Single and paired edits to a minibinder against a DUF86 protein

The starting design was a 71-residue minibinder that rested its first two helices on a DUF86 domain-containing protein from Oceanospirillales.

Target sequence: MTSTTILEATEKLDQFIHVLDDLYWESSQMEHKDILHNLARNLTDELIELHKVSIQDGHFKYEPISEQLRTISPQLAWLGDNLSMVARRTRTFSDAQPMVREIQMLIN

Starting binder sequence: SEEAAAELTERIIKKLAALLAELRRYRAAGDGEGAAKTRMRIDRQREILERLFPVPNVREILREVKAEADQ

Predicted structure:
């Protein structure tokens, strides 16, 4: 397995944030919406930092920038364990399931 | 570099223009759910744009997004 570049990480984060927004739209429980919102907010903050860096250094190895990313690992784990309850559409579940794992590996 | 910054700007313009065109298609088809989800994606991308660039640059970029989507 090769390391992920900053450009690749940027694309993965962007794709996952879109899926988080779809999950937010589909979820009916405020507790689930709060978790999805927090995940999306923290990952968007990281994406913005990556856009700033990728202007010059996009082909270098990705390393997490934001300190706050360490705080969302439990919520990502929760989402992975509970995705069937959160995703009401089969397509959204199928899109999200591999991405949760991928993002967990990316930010750890 | 100036070249890398222009490439990022162009990617953002194309992405937003594609989303705006998609929104227009959902609205024309009467697909309210598709339109609402696409609006959320547009709002997210605008937030990112507004946090990356100064206000005058954001206005110019959004002007180019509309021009691109209208083609």
């Amino acid at each position: 397995m090769t390391s992920t570049t900053i450009l690749e990480a940027t694309e993965k984060l962007d794709q996952f944030i879109h899926v988080l927004d779809d999950l937010y739209w589909e979820s009916s429980q405020m507790e689930h919406k709060d978790i999805l919102h927090n995940l999306a907010r923290n990952l968007t903050d990281e994406l913005i930092e990556l856009h700033k860096v990728s202007i010059q250094d996009g082909h270098f190895k990705y390393e997490p920038i934001s300190e706050q990313l360490r705080t969302i690992s439990p919520q990502l784990a929760w989402l992975g364990d509970n995705l069937s309850m959160v995703a009401r559409r089969t397509r959204t579940f199928s899109d999200a399931q591999p991405m949760v794992r991928e993002i967990q590996m990316l930010i750890n | 570099s100036e070249e890398a910054a222009a490439e990022l700007t162009e990617r953002i313009i194309k992405k937003l223009a594609a989303l705006l065109a998609e929104l227009r298609r959902y609205r024309a088809a009467g697909d309210g759910e598709g339109a609402a989800k696409t609006r959320m994606r547009i709002d997210r991308q605008r937030e990112i744009l507004e946090r990356l660039f100064p206000v005058p640059n954001v206005r110019e970029i959004l002007r180019e997004v509309k021009a691109e989507a209208d083609q």

All structures and binding changes were computed from predicted interfaces, not measured. From the binder's first helix, Ala4 and Leu8 lay against target Ile55, and Lys15 paired with target Asp14. The second helix ran from target Trp25, past acidic Asp21 and Asp22, to target Ile48 and His51. Each step edited the best design so far, called the parent sequence.

In the first step, Arg44→Ala in the binder's second helix was predicted to strongly disfavor binding. Arg44 had formed a salt bridge with target Asp21, hydrogen-bonded to target Thr44 and lain against target Ile17. Alanine can make neither side-chain bond, which may explain why no reliable binding pose emerged.

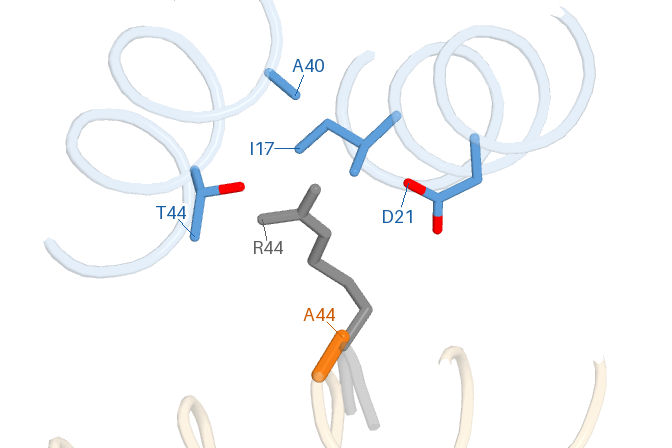
Arg44→Ala near target Ile17, Asp21 and Thr44, with the old side chain gray, the new one orange and target residues blue. Throughout, dashed lines are the polar contacts of just the one model drawn; the discussion ignores those that don't recur across predictions.

The Lys15→Arg/Lys37→Arg variant was expected to leave the binder about as able to bind, and was not adopted. Both edits preserved positive charge. Position 15 still paired with target Asp14, while position 37 stayed on target Trp25 and switched its salt bridge from target Glu26 to Asp22.

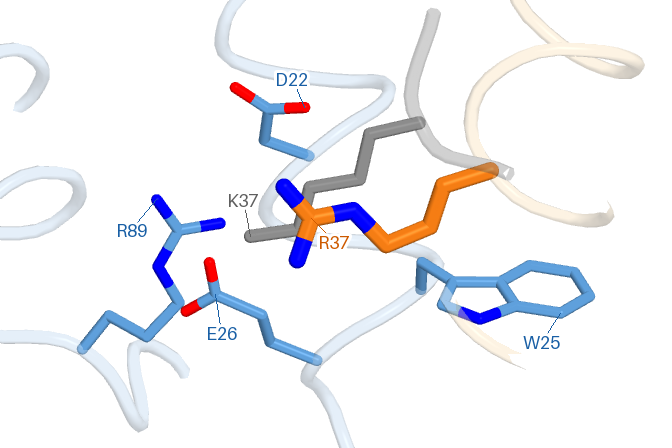
Lys37→Arg near target Asp22, Trp25, Glu26 and Arg89.

For Leu52→Tyr, predicted affinity was far lower than for the parent sequence. This second-helix leucine had rested on target His51, and the variant could not be placed with confidence. The larger, more rigid ring may not have fitted there.

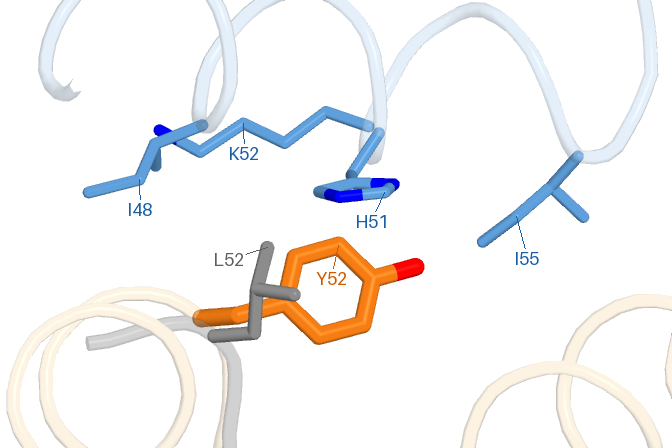
Leu52→Tyr near target Ile48, His51, Lys52 and Ile55.

Gln45→Arg in the second helix was computed to disfavor binding. A hydrogen bond to target Asp14 became a salt bridge, and a hydrogen bond to target His18 appeared. These seemingly useful contacts did not explain the decline.

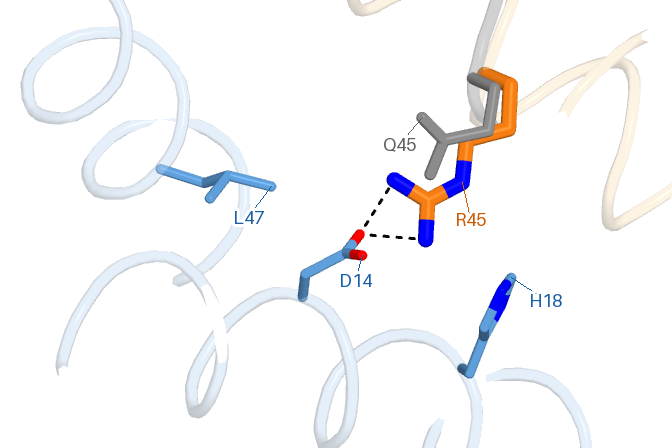
Gln45→Arg near target Asp14, His18 and Leu47.

The Arg44→Ile variant was modelled as much less able to bind, and yielded no dependable pose. Isoleucine offers more nonpolar surface than alanine, but likewise cannot replace the bonds to target Asp21 and Thr44, suggesting that the site needed arginine's reach and charged tip.

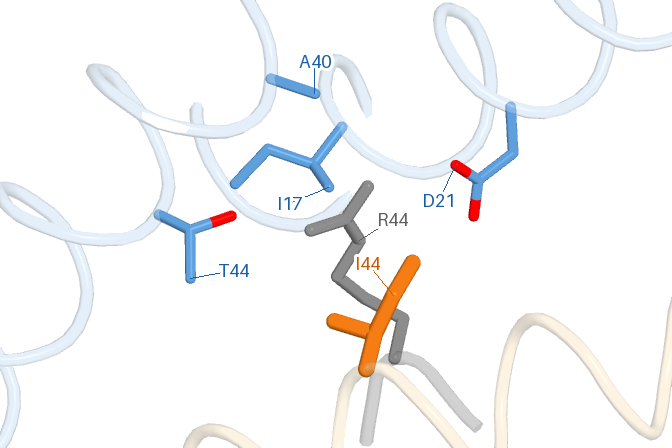
Arg44→Ile near target Ile17, Asp21 and Thr44.

With Ser1→Leu/Lys37→Ile, predicted affinity was lower. At the binder's N-terminus, leucine settled against target Gln56, which serine had only grazed. Ile37 kept the contact with target Trp25 but lost the salt bridge to target Glu26, a plausible cost, although the edits were not tested separately.

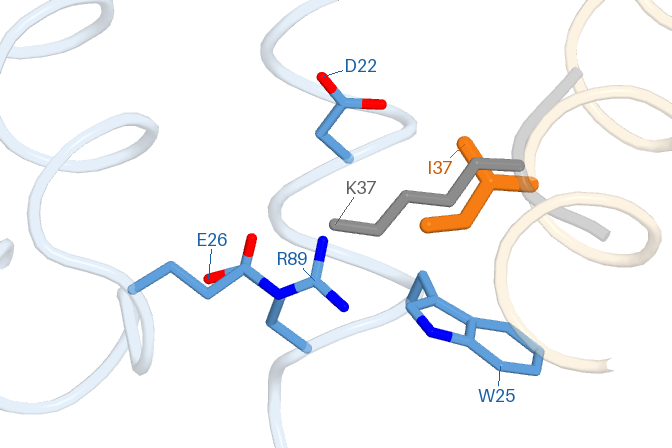
Lys37→Ile near target Asp22, Trp25, Glu26 and Arg89.

Ala4→Lys in the first helix was predicted to strongly favor binding. Position 4 touched target Ile55 both before and after, but binder Ala5 and Phe53 now joined it, and binder Arg41 gained a hydrogen bond to target His18. Lysine's long hydrocarbon stem may have helped seat this end of the binder around the isoleucine. The variant became the parent sequence.

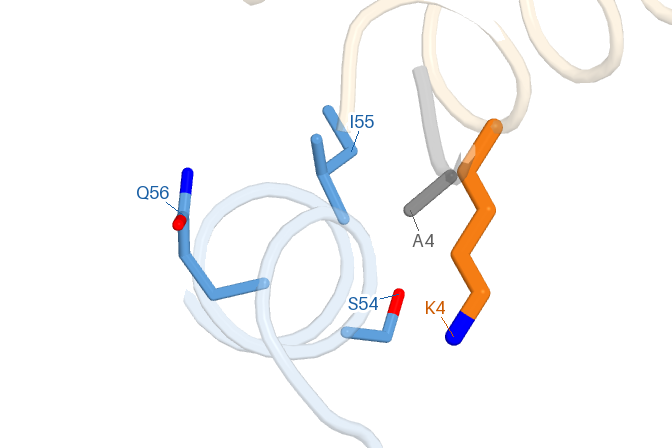
Ala4→Lys near target Ser54, Ile55 and Gln56.

The Lys15→Arg/Ala21→Gly variant was expected to bind less well than the new parent sequence. The salt bridge from position 15 to target Asp14 persisted, and position 21 had no stable target contact in either form, but binder Phe53 lost its packing against target Ile55. Glycine may have loosened the first helix.

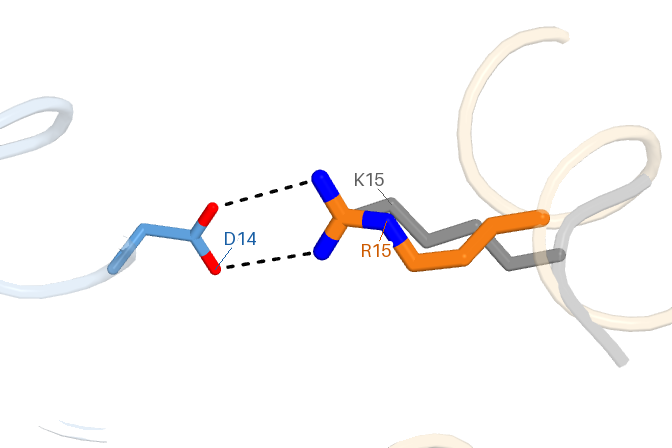
Lys15→Arg near target Asp14.

For Phe53→Tyr, in the loop after the second helix, computed affinity was lower. Phenylalanine had packed against target Ile55, whereas tyrosine only brushed it, and binder Ala5 also lost contact there. The added hydroxyl may have been poorly suited to this nonpolar patch.

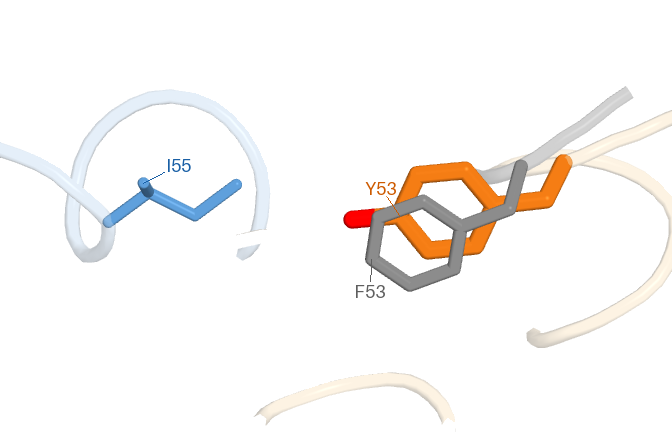
Phe53→Tyr near target Ile55.

Glu7→Ala in the first helix was predicted to disfavor binding sharply. Neither residue made a lasting target contact, yet binder Ala5 and Phe53 both lost their hold on target Ile55. The effect appeared indirect, and the contacts did not reveal its cause.

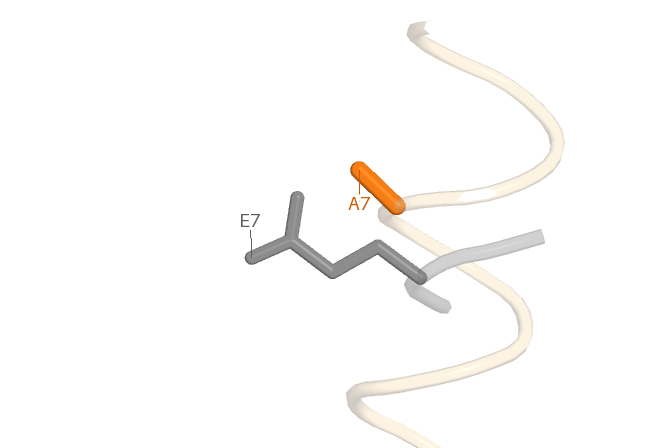
Glu7→Ala, with no target residue close enough to be drawn.

The Arg51→Ala variant was modelled as less able to bind. This second-helix position still touched target Ile48 but lost its salt bridge to target Asp45, while binder Ala5 and Phe53 disengaged from target Ile55. New contacts, including a salt bridge from binder Glu47 to target Arg41, apparently did not compensate.

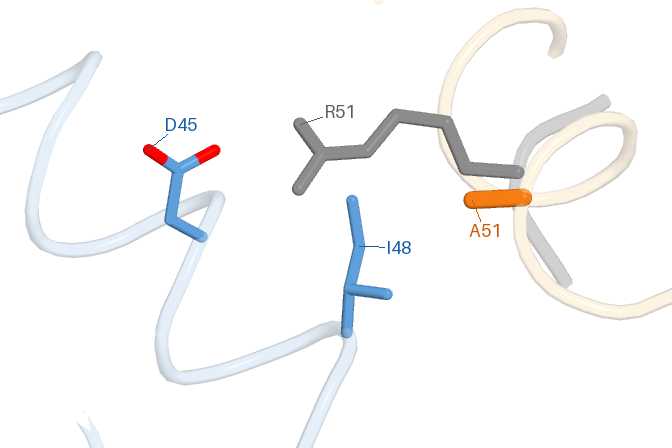
Arg51→Ala near target Asp45 and Ile48.

With Leu8→Lys, predicted affinity fell far below that of the parent sequence. Lysine kept leucine's contacts with target His51 and Ile55 and added hydrogen bonds to target His51 and Ser54. However, binder Lys4 and Ala5 no longer packed against Ile55, suggesting that a charge at position 8 disturbed the nonpolar cluster.

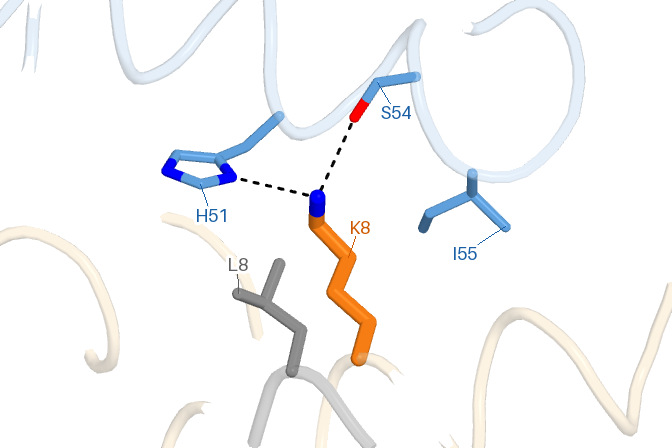
Leu8→Lys near target His51, Ser54 and Ile55.

Arg11→Lys/Lys15→Arg in the first helix was computed to favor binding, and both edits were carried forward. Position 11 had no persistent target contact before or after, and position 15 kept its salt bridge to target Asp14. Elsewhere, target Arg41 paired with binder Glu47, while also coming near the like charges of binder Arg44 and Arg51. Arg15 had appeared in earlier pairs without a gain, and neither edit could be credited alone.

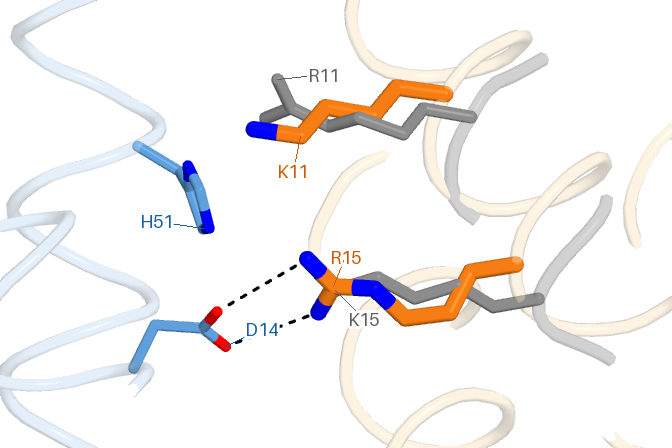
Arg11→Lys/Lys15→Arg near target Asp14 and His51.

The Lys4→Ala/Arg51→Glu variant was expected to bind less well than the updated parent sequence. Ala4 still touched target Ile55, but binder Phe53 no longer packed there. Glu51 stayed against target Ile48 but could not pair with the similarly charged target Asp45. Given the earlier steps at these positions, either edit could have contributed.

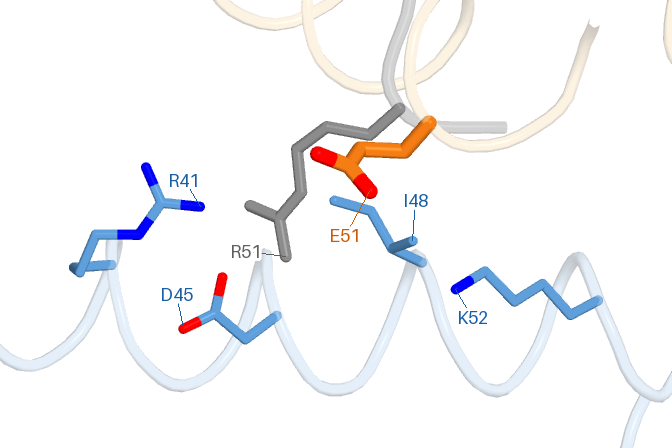
Arg51→Glu near target Arg41, Asp45, Ile48 and Lys52.

For Leu8→Tyr/Arg41→Lys, modelled affinity was much lower. Tyr8 added a hydrogen bond to target His51 but gave up leucine's contact with target Ile55. Binder Lys41 retained the salt bridge to target Asp22 while losing arginine's packing and hydrogen bond with target His18. Both losses were plausible causes.

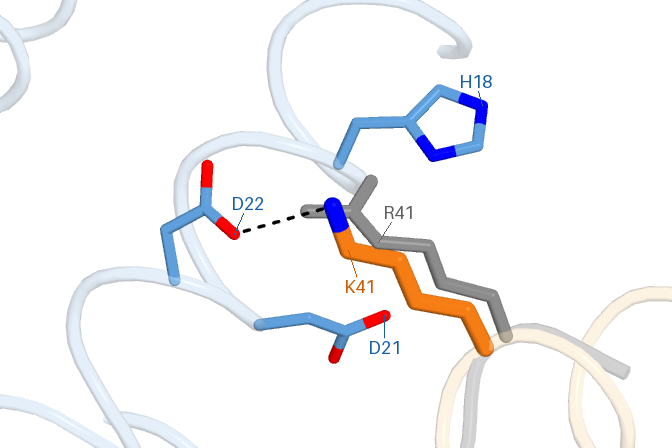
Binder Arg41→Lys near target His18, Asp21 and Asp22.

Glu47→Asn in the second helix was predicted to disfavor binding. Glutamate had paired with target Arg41 despite lying near target Asp45, whereas asparagine made no stable contact. Binder Arg44 and Arg51 were no longer close to target Arg41, but the lost salt bridge seemed to outweigh any relief from repulsion.

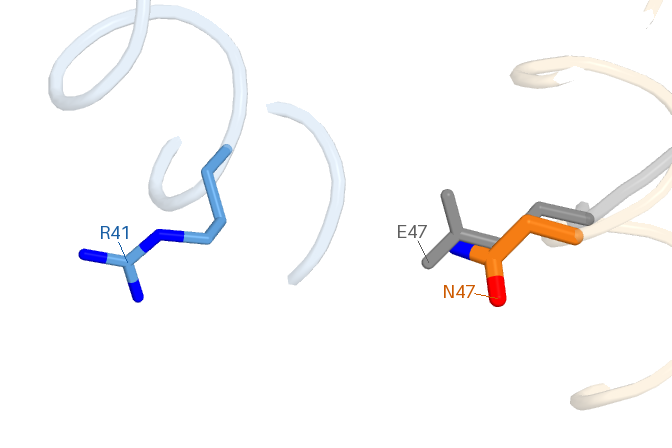
Glu47→Asn near target Arg41.

The Glu33→His/Arg44→Asn variant was expected to be far less able to bind. Glu33 had no regular target contact in this parent sequence, and histidine gained one with target Trp25. Asn44 scarcely reached target Asp21 and lost arginine's contacts with target Ile17 and Thr44. The earlier replacements of Arg44 made this the likelier cause, though it was not isolated.

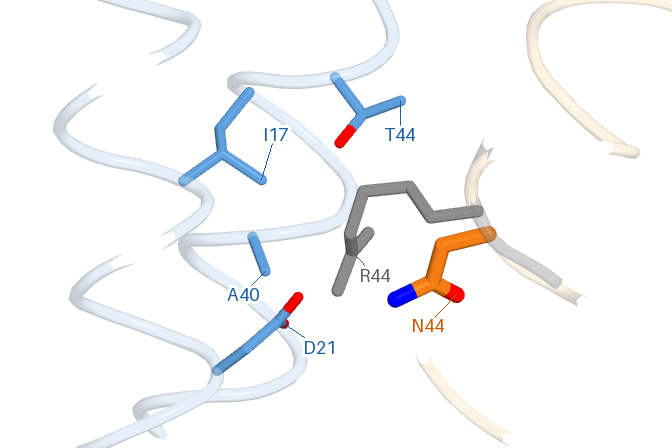
Arg44→Asn near target Ile17, Asp21 and Thr44.

The best design overall carried Ala4→Lys/Arg11→Lys/Lys15→Arg. It had a confidently modelled interface and was predicted to bind far better than the starting design.

Final binder sequence: SEEKAAELTEKIIKRLAALLAELRRYRAAGDGEGAAKTRMRIDRQREILERLFPVPNVREILREVKAEADQ

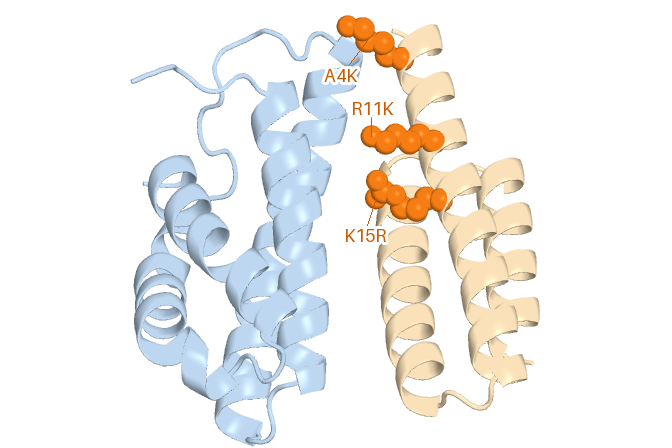
The final complex, with the target pale blue, the binder pale orange and side chains that differ from the start shown as orange spheres.

Taken together, the predictions favored a second helix whose charges complemented the target. Binder Arg44, facing target Asp21 and Thr44, had the clearest support, followed by Arg51 against target Asp45 and Glu47 against target Arg41. Evidence for a positive residue at binder position 37 and arginine at 15 and 41 came only from paired edits. Around target His51 and Ile55, the predictions favored lysine at binder position 4 with nonpolar Leu8, Leu52 and Phe53. They also favored keeping binder Gln45 and the non-contacting Glu7. They argued against shortening the interface arginines and against putting tyrosine at positions 52 or 53, and at position 8 they did not reward variants that gained hydrogen bonds at the expense of packing around target Ile55.